Q: A phenylalanine on a helix stands out at this site on the target, a nucleotidyltransferase domain-containing protein from Pseudomonadota.

The target is: MLTEPLRELLSHFHSIKSAFVYGSVAKGTDTERSDIDLMVVGDNLNLSELYSAAQNAEMRLGRKVSPTFLSPEEWQRKASQKGSFVRKVSTLPKIFLIGSEKDLQAWASKN

The starting binder, an antibody Fv, is: VH: QITLKESGPTLVKPTQTLTLTCTFSGFSLSDSEVFISWIRQPPGKALEWLASILSKDVKFYNPSLKSRLTVTKDTSKNQVVLTMTNMDPVDTATYYCARFTSFYIDYWGQGTLVTVSS VL: DIQMTQSPSSLSTSVGDRVTITCRASQDFYDKLAWYQQKPGKAPKLLIYDVDILQSGVASRFSGSGSGTDFTFTISSLQPEDVATYFCQQGYRLPFTFGQGTKLEIK

Backbone model:
């Protein structure tokens, strides 16, 4: 339910290869005041339009949306770095809006 | 070559409204995935992010100053304008216009010192 | 807000010495950390982003490391032109916040 406005808004972006919610919302430990942590992976992302979509989602949800944007190459590189943000997030629960865990694993293994 | 330059008054009296213009070249907000930000540095103190604006009229403000700040743009002139109301001597600082690439600043303007004094 | 605390606040050392500056975040920050150099009377210049990636055109004597809340900036062999103030910055959450700076001088 929380994720449907985000899924709807993000569905218009063909450049997105994977998008998922992580953090307290994905763990089921969030409150009504918790940020919605959003990861967006894609090539040539239009950041202006994506930030606009995130702000629209914030207005509809009444919750702050905190997006992080990476390319698949950046995901691959950081997934192999011990202690990196990507590596920490890769082992945590996720609610996928676009794509699946399989996409993330495929990029990480192309080293 | 990417450049940013701040212009506006260097002396403002308490309670007045400050208006600063950032003129940039070498890129366009309408054609790039970057955003323009205002950052200030009081003498001897840390840098403080004030506001950012993107091509789709998306704006972010520092929550501690949000009631006093307005950022607007004119993409045809490659300009971004900051307005800060009710200036006080503690607002004396060098004000920078800067280009953010998502999460870090790759280009800074030279800065303009604004003194707030009677 | 994420507070960034640098150490030391100032440092005086000799040409050729190794310089180490630390930056501590008030909470886990997720590797969106940058380091800037600001020479007197000039705007800051980006040296390092994403903790440890050198910006194009930056000398290899500069490096960054760290994770979580503790980050380190290093100059392997101090040069005369490195006299400046150095700042860390987190880019993960709004408001973006900066360390208070470390003033580096040569003895």
């Amino acid at each position: 339910m929380l994720t449907e406005p985000l899924r709807e808004l993000l569905s218009h972006f063909h450049s997105i290869k994977s998008a998922f919610v992580y953090g307290s919302v994905a763990k089921g430990t969030d409150t009504e005041r918790s940020d919605i942590d959003l990861m967006v992976v894609g090539d040539n992302l239009n950041l202006s339009e994506l930030y606009s979509a995130a702000q629209n989602a914030e207005m509809r949800l009444g919750r702050k949306v905190s997006p992080t944007f990476l390319s698949p190459e950046e995901w691959q590189r950081k997934a192999s770095q011990k202690g990196s943000f990507v590596r920490k997030v890769s082992t945590l629960p996720k609610i996928f809006l676009i794509g699946s865990e399989k996409d993330l694993q495929a990029w990480a293994s192309k080293n | 070559q990417i450049t940013l330059k701040e212009s506006g008054p260097t002396l403002v009296k308490p309670t007045q409204t400050l208006t600063l213009t950032c003129t940039f070249s070498g890129f366009s907000l309408s054609d790039s995935e970057v955003f323009i930000s205002w950052i200030r540095q009081p003498p001897g103190k840390a840098l403080e992010w004030l506001a950012s604006i993107l091509s789709k009229d998306v704006k972010f403000y520092n929550p501690s100053l949000k009631s006093r700040l307005t950022v607007t743009k004119d993409t045809s002139k490659n300009q971004v304008v900051l307005t800060m109301t009710n200036m006080d001597p503690v607002d004396t600082a060098t004000y920078y216009c800067a280009r953010f690439t998502s999460f870090y600043i790759d280009y800074w303007g030279q800065g303009t010192l604004v003194t707030v004094s009677s | 807000d994420i507070q960034m605390t640098q150490s030391p606040s100032s440092l005086s050392t000799s040409v050729g010495d190794r310089v180490t500056i630390t930056c501590r975040a008030s909470q886990d920050f997720y590797d969106k950390l940058a380091w800037y150099q600001q020479k007197p009377g000039k705007a800051p210049k980006l040296l390092i982003y994403d903790v440890d990636i050198l910006q194009s055109g930056v000398a290899s004597r500069f490096s960054g490391s760290g994770s979580g809340t503790d980050f380190t900036f290093t100059i392997s062999s101090l040069q005369p032109e490195d006299v400046a103030t150095y700042f860390c910055q987190q880019g993960y959450r709004l408001p973006f916040t900066f360390g208070q700076g470390t003033k580096l001088e040569i003895k």

How should I read the results?

A: Every structure and binding effect here is a computed estimate, not a measurement. Each mutant is compared with its parent, the best design so far, and replaces it only by doing better. Numbering is sequential along each chain, with no antibody scheme.

Q: Heavy-chain Lys59 makes a backbone hydrogen bond to target Gln55. Say we engineer in Lys59→Gln. Gain, loss, or no real change in binding?

A: A predicted loss, with no reliable pose. Glutamine keeps the same backbone, so that contact doesn't explain it.

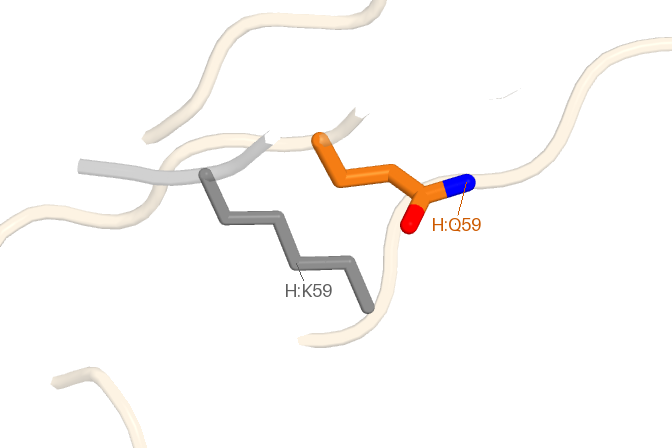
Heavy-chain Lys59→Gln, with the old side chain gray and the new orange; target residues, otherwise blue, are too distant to appear. Dashes in these pictures mark polar contacts in a single prediction; some don't hold up in repeat predictions, and the text doesn't count them.

Q: Heavy-chain Lys56 lies against target Glu49 in a salt bridge. Is Lys56→Asp worth it?

A: Probably not; binding is predicted to fall sharply. The pose is uncertain, but aspartate likely turns attraction to that glutamate into repulsion.

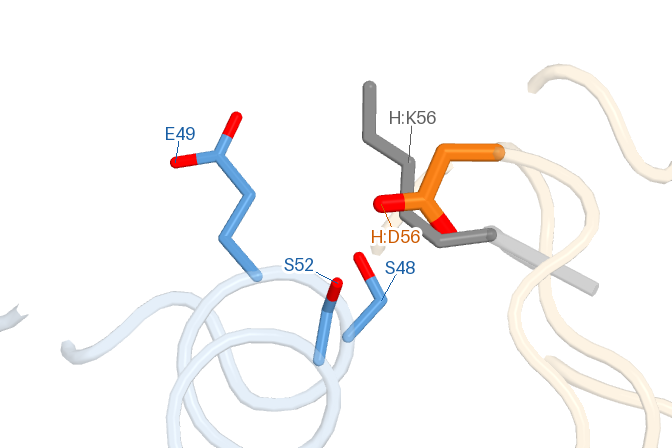
Heavy-chain Lys56→Asp with target Ser48, Glu49 and Ser52.

Q: Light-chain Asp50 pairs with target Lys78 but sits near the like-charged Glu74. What would you expect from Asp50→Ile plus heavy-chain Lys59→Arg, at the backbone contact with target Gln55?

A: Weaker predicted binding, without a dependable pose. Losing the salt bridge may outweigh relieving the repulsion, though neither change appears alone.

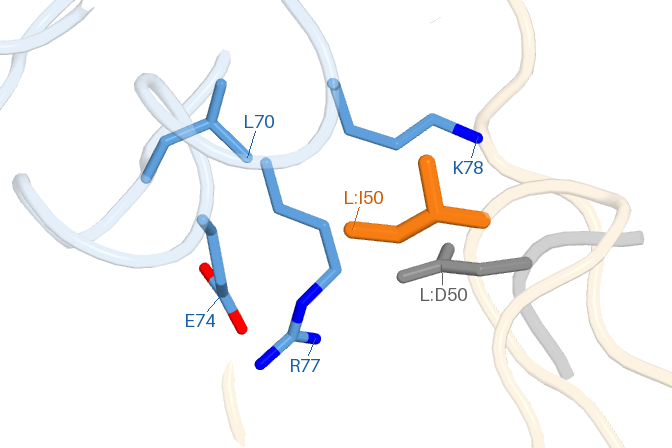
Light-chain Asp50→Ile with target Leu70, Glu74, Arg77 and Lys78.

Q: Heavy-chain Ser55 hydrogen-bonds to target Ser48. Suppose we make Ser55→Phe. Gain, loss, or neither?

A: A computed loss. The new contacts are unclear, but phenylalanine has no hydroxyl for that bond and may be too bulky.

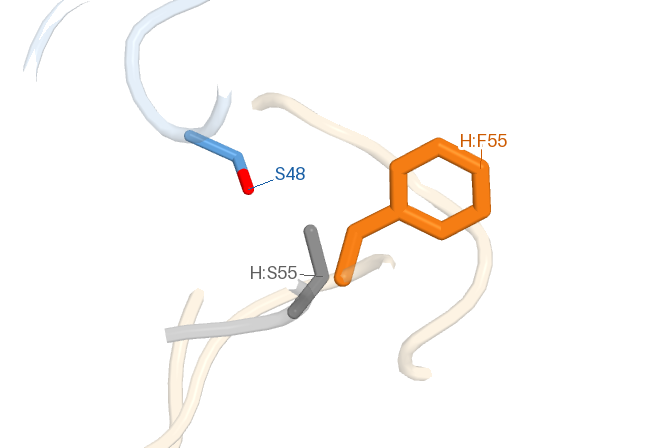
Heavy-chain Ser55→Phe beside target Ser48.

Q: Light-chain Asp31 only grazes target Ser84 and Phe85. Is Asp31→Asn worth making?

A: Probably not; a large drop in binding is predicted, with no settled pose. Asparagine is about the same size, which suggests the negative charge matters.

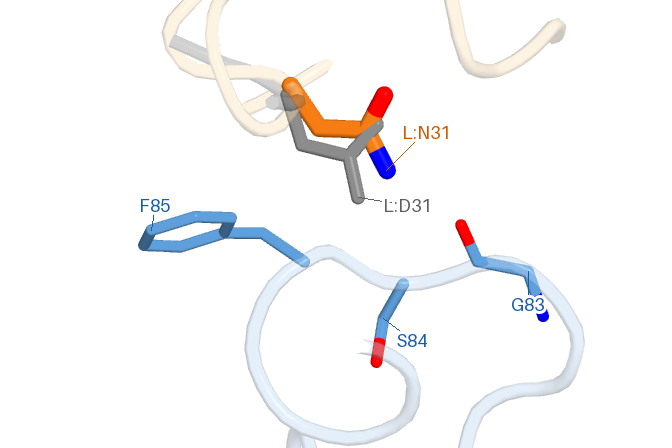
Light-chain Asp31→Asn, overlaid on the parent's pose, with target Gly83, Ser84 and Phe85.

Q: Heavy-chain Glu33 brushes target Leu45, Asn46 and Leu47. What should Glu33→Arg do alongside light-chain Asp31→Asn?

A: The pair is expected to weaken binding greatly, and the placement is unreliable. The light-chain change does that alone, so the arginine's share is unknown.

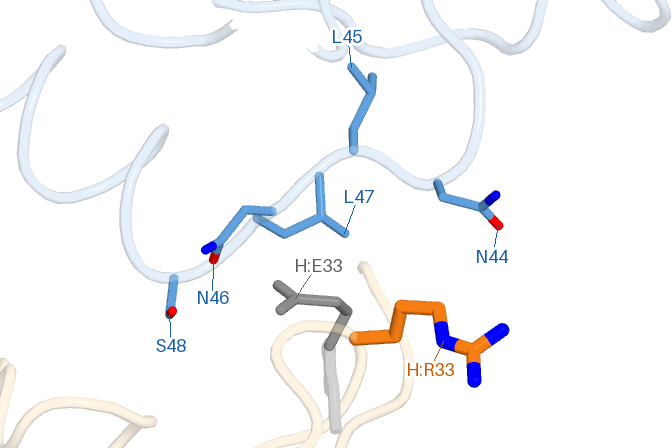
Heavy-chain Glu33→Arg with target Asn44 through Ser48.

Q: Heavy-chain Ser102, in CDR-H3, has no lasting target contact. Say we introduce Ser102→Leu. Which way does binding go?

A: Steeply down, in the prediction. No trustworthy pose shows why, though the loop may lack room for a larger side chain.

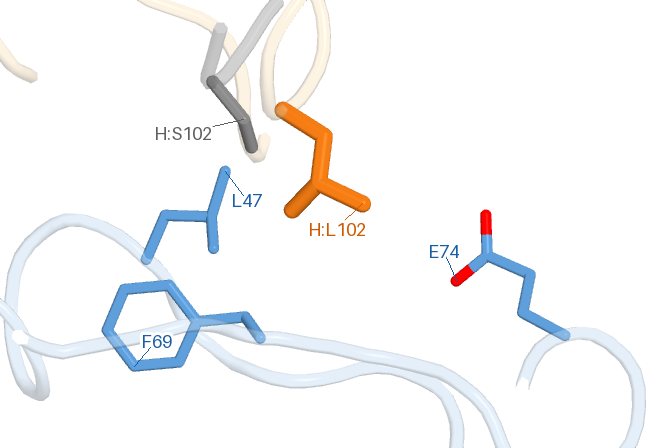
Heavy-chain Ser102→Leu with target Leu47, Phe69 and Glu74.

Q: I'm thinking about heavy-chain Ser55→Thr, at the hydrogen bond to target Ser48. Worth it?

A: Probably not; modelled binding falls and the pose is doubtful. Threonine keeps a hydroxyl, so its extra methyl may crowd the spot, as phenylalanine might.

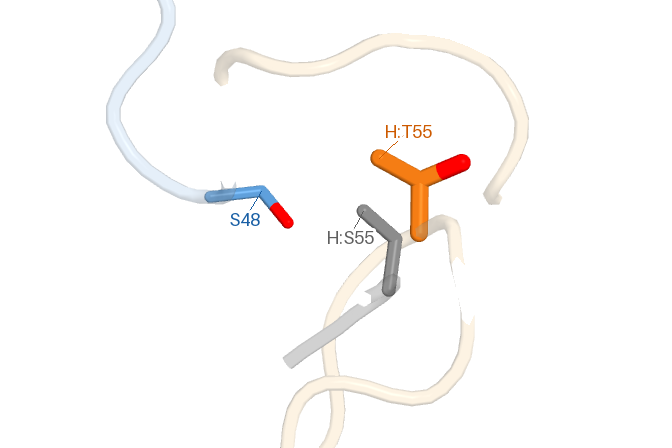
Heavy-chain Ser55→Thr beside target Ser48.

Q: Heavy-chain Phe103 rests against target Phe69. What would Phe103→Gly do, if anything?

A: Predicted binding weakens greatly, with no clear pose. Glycine likely forfeits the ring-to-ring packing and may also loosen CDR-H3.

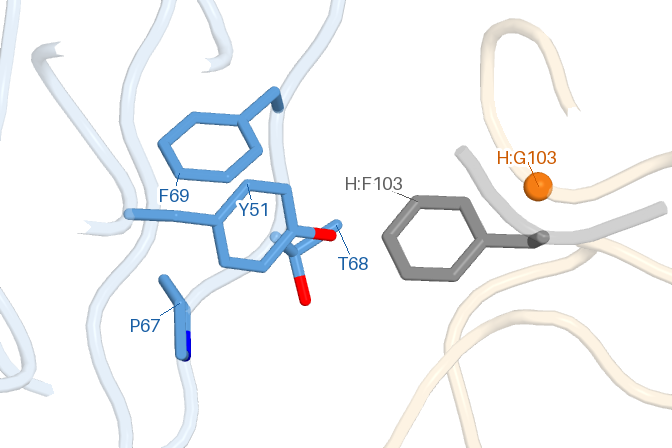
Heavy-chain Phe103→Gly with target Tyr51, Pro67, Thr68 and Phe69.

Q: Heavy-chain Val58 leans on target Ser52. With Val58→Gly, is it gain, loss, or no change?

A: A predicted loss. The geometry is unresolved, but glycine presumably leaves a gap against the target helix.

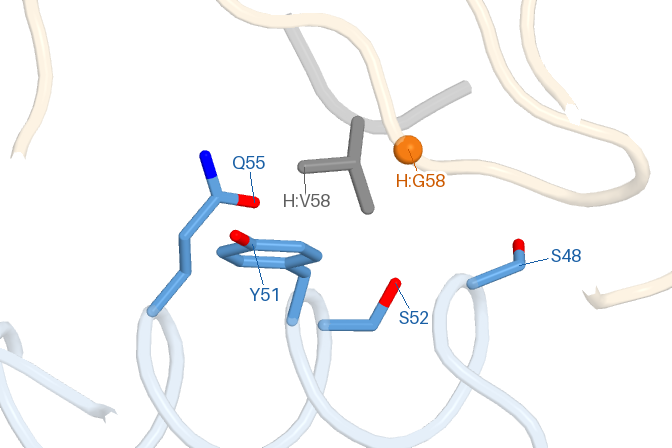
Heavy-chain Val58→Gly with target Ser48, Tyr51, Ser52 and Gln55.

Q: Is heavy-chain Glu33→Val worthwhile, where the glutamate skims target Leu45 through Leu47?

A: Probably not; binding is expected to fall, and no firm pose emerges. Replacing the charge with a short, branched hydrophobe apparently doesn't suit this stretch.

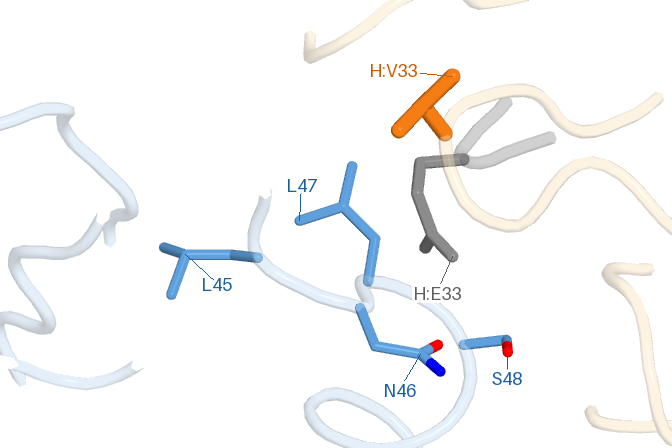
Heavy-chain Glu33→Val with target Leu45 through Ser48.

Q: Back at heavy-chain Ser102, which makes no consistent target contact, what would Ser102→Met do?

A: It is predicted to weaken binding severely, leaving the pose in doubt. Flexible methionine fares much like branched leucine, so size or hydrophobicity seems a likelier problem than shape.

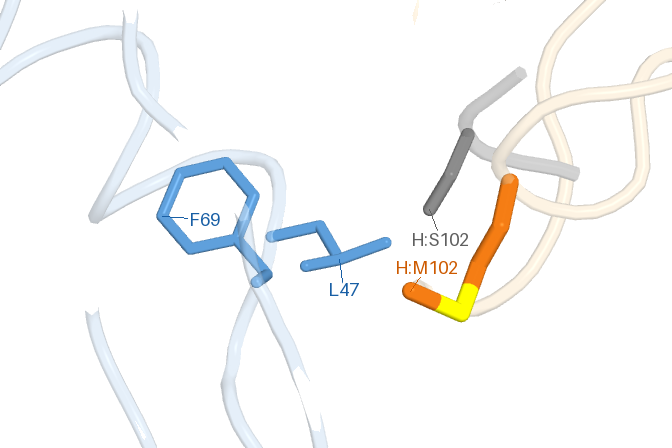
Heavy-chain Ser102→Met with target Leu47 and Phe69.

Q: Say we combine heavy-chain Glu33→Tyr, at the faint contact with target Leu45 through Leu47, and light-chain Asp31→Asn, near target Ser84 and Phe85. Gain, loss, or neither?

A: A large computed loss and an uncertain pose. Again the asparagine could account for it, so little can be said about tyrosine.

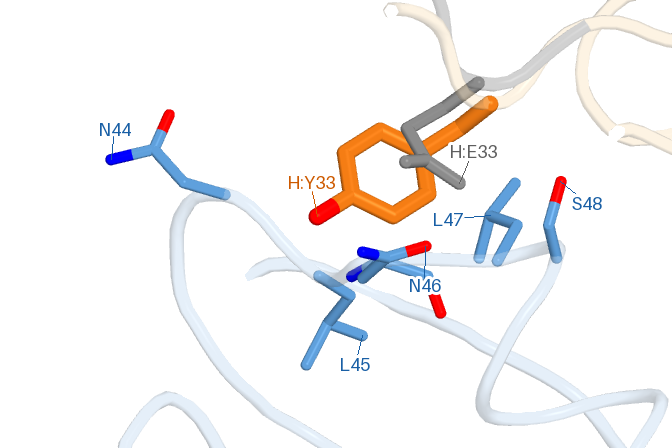
Heavy-chain Glu33→Tyr, overlaid on the parent's pose, with target Asn44 through Ser48.

Q: Light-chain Tyr92 only just reaches target Tyr22, Thr68 and Phe85. Is Tyr92→Phe worth it?

A: Probably, yes. A gain in binding is predicted, and this mutant becomes the parent. The ring now settles against target Thr68 and Phe85, while heavy-chain Val58 adds contact with target Ser48. Shedding the hydroxyl probably lets the ring sit more snugly.

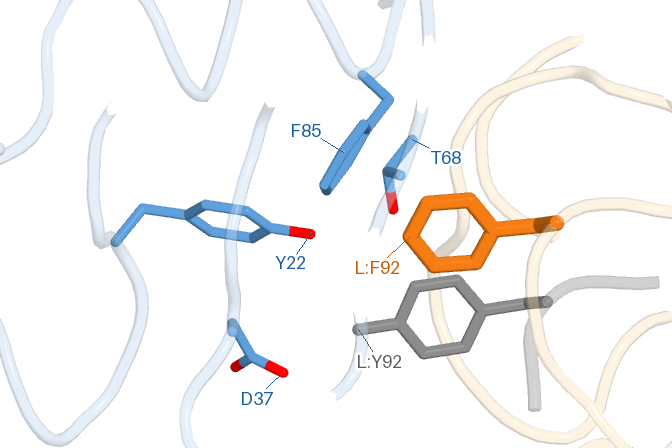
Light-chain Tyr92→Phe with target Tyr22, Asp37, Thr68 and Phe85.

Q: In this parent, heavy-chain Glu33 grazes target Asn44, Leu45 and Leu47. What do you expect from Glu33→Gln?

A: Stronger predicted binding, so the change is kept. Glutamine hydrogen-bonds to the backbone of target Leu45 and lies against Leu47. Its amide can donate a hydrogen bond, which the glutamate and valine side chains cannot, and that likely explains the preference.

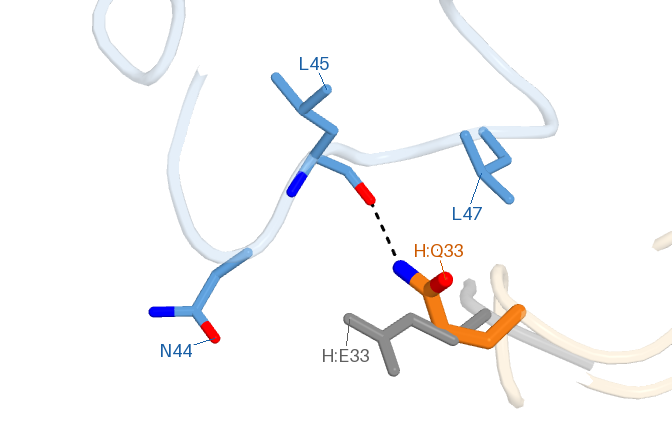
Heavy-chain Glu33→Gln with target Asn44, Leu45 and Leu47.

Q: Light-chain Asp31 now rests against target Lys78, while heavy-chain Ile36 has no persistent target contact. Suppose we make both Asp31→Glu and Ile36→Leu. Gain, loss, or no real change?

A: A large predicted gain, and both carry forward. Light-chain Glu31 forms a salt bridge with target Lys78, sits against Ser84 and hydrogen-bonds to the backbone of Phe85. Light-chain Tyr30 also gains a hydrogen bond to target Glu74. Glutamate plausibly helps by keeping the charge that asparagine lacks while reaching farther. Heavy-chain Leu36 still makes no lasting target contact, but it could act indirectly, so neither change can take sole credit.

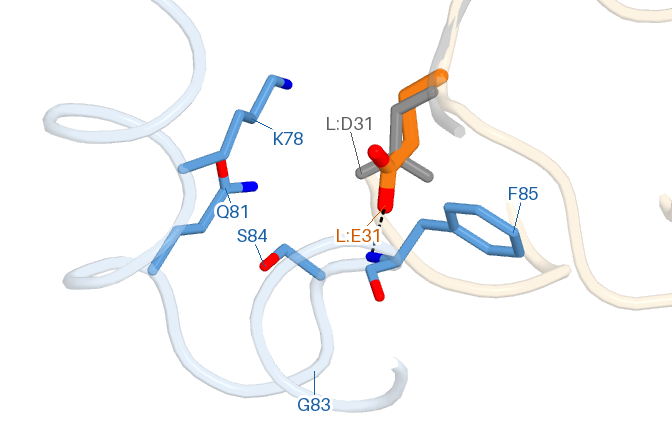
Light-chain Asp31→Glu with target Lys78, Gln81, Gly83, Ser84 and Phe85.

Q: Light-chain Tyr30 nestles among target Thr68, Leu70, Phe85 and Val86, besides its bond to Glu74. Heavy-chain Phe103 now lies on target Leu47 and Tyr51. Are Tyr30→Phe and Phe103→Tyr worth making together?

A: Probably not; binding is predicted to fall, so the parent stays. Light-chain Phe30 keeps the packing and adds target Lys78, but loses the hydrogen bond. Heavy-chain Tyr103 holds no stable target contact, and heavy-chain Ser32 loses its backbone bond with target Ser48. New links from light-chain Lys32 to the target Phe69 backbone and from light-chain Asp50 to target Arg77 apparently don't compensate. The removed hydroxyl, the added one, or both could be responsible.

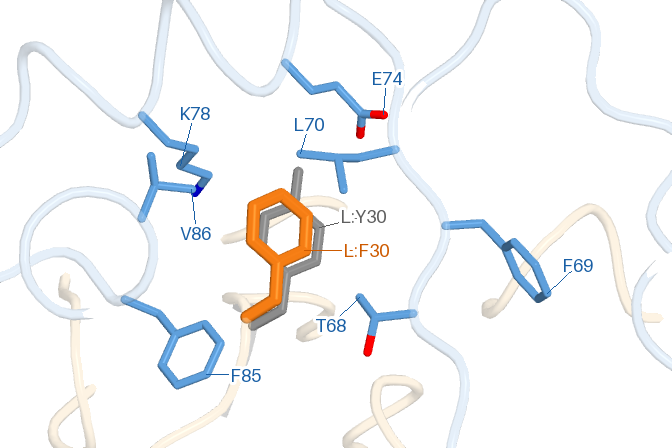
Light-chain Tyr30→Phe with target Thr68, Leu70, Glu74, Lys78, Phe85 and Val86.

Q: Which design comes out best overall?

A: The one with heavy-chain Glu33→Gln and Ile36→Leu plus light-chain Asp31→Glu and Tyr92→Phe. It is predicted to bind far better than the start, with a confidently modelled interface.

Its sequence is: VH: QITLKESGPTLVKPTQTLTLTCTFSGFSLSDSQVFLSWIRQPPGKALEWLASILSKDVKFYNPSLKSRLTVTKDTSKNQVVLTMTNMDPVDTATYYCARFTSFYIDYWGQGTLVTVSS VL: DIQMTQSPSSLSTSVGDRVTITCRASQDFYEKLAWYQQKPGKAPKLLIYDVDILQSGVASRFSGSGSGTDFTFTISSLQPEDVATYFCQQGFRLPFTFGQGTKLEIK

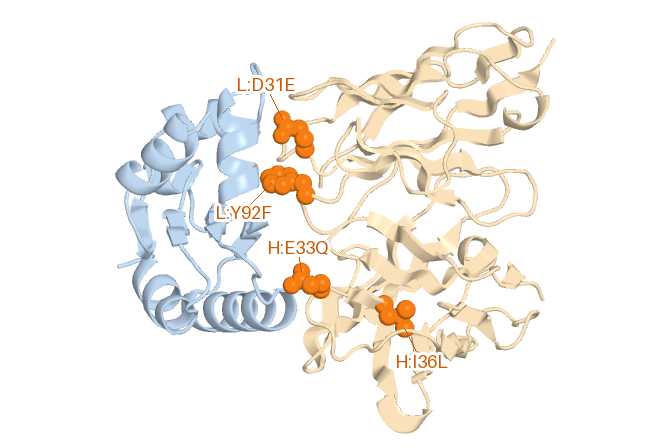
The final complex, with the target pale blue, the binder pale orange and the side chains that differ from the start as orange spheres.

Q: So what does this target want from a binder?

A: Around target Phe85 and Thr68, the predictions favor aromatic rings, with tyrosine at light-chain 30 and phenylalanine at light-chain 92. Opposite charges ring that patch: light-chain Asp28, Glu31, Lys32 and Arg93 pair with target Lys88, Lys78, Glu74 and Asp37, respectively. Of those four, only position 31 is varied here, and it appears to need an acid.

Along target Leu45 through Gln55, they favor a heavy chain with a hydrogen-bond donor like glutamine at 33, a small serine at 55, a positive charge at 56, valine's bulk at 58, lysine at 59 and phenylalanine at 103. They argue against an acid facing target Glu49, against enlarging heavy-chain Ser55 or Ser102, and against trimming packing side chains to glycine. The predicted gains all come from conservative changes, mostly where a residue already touches the target and can fit it more closely.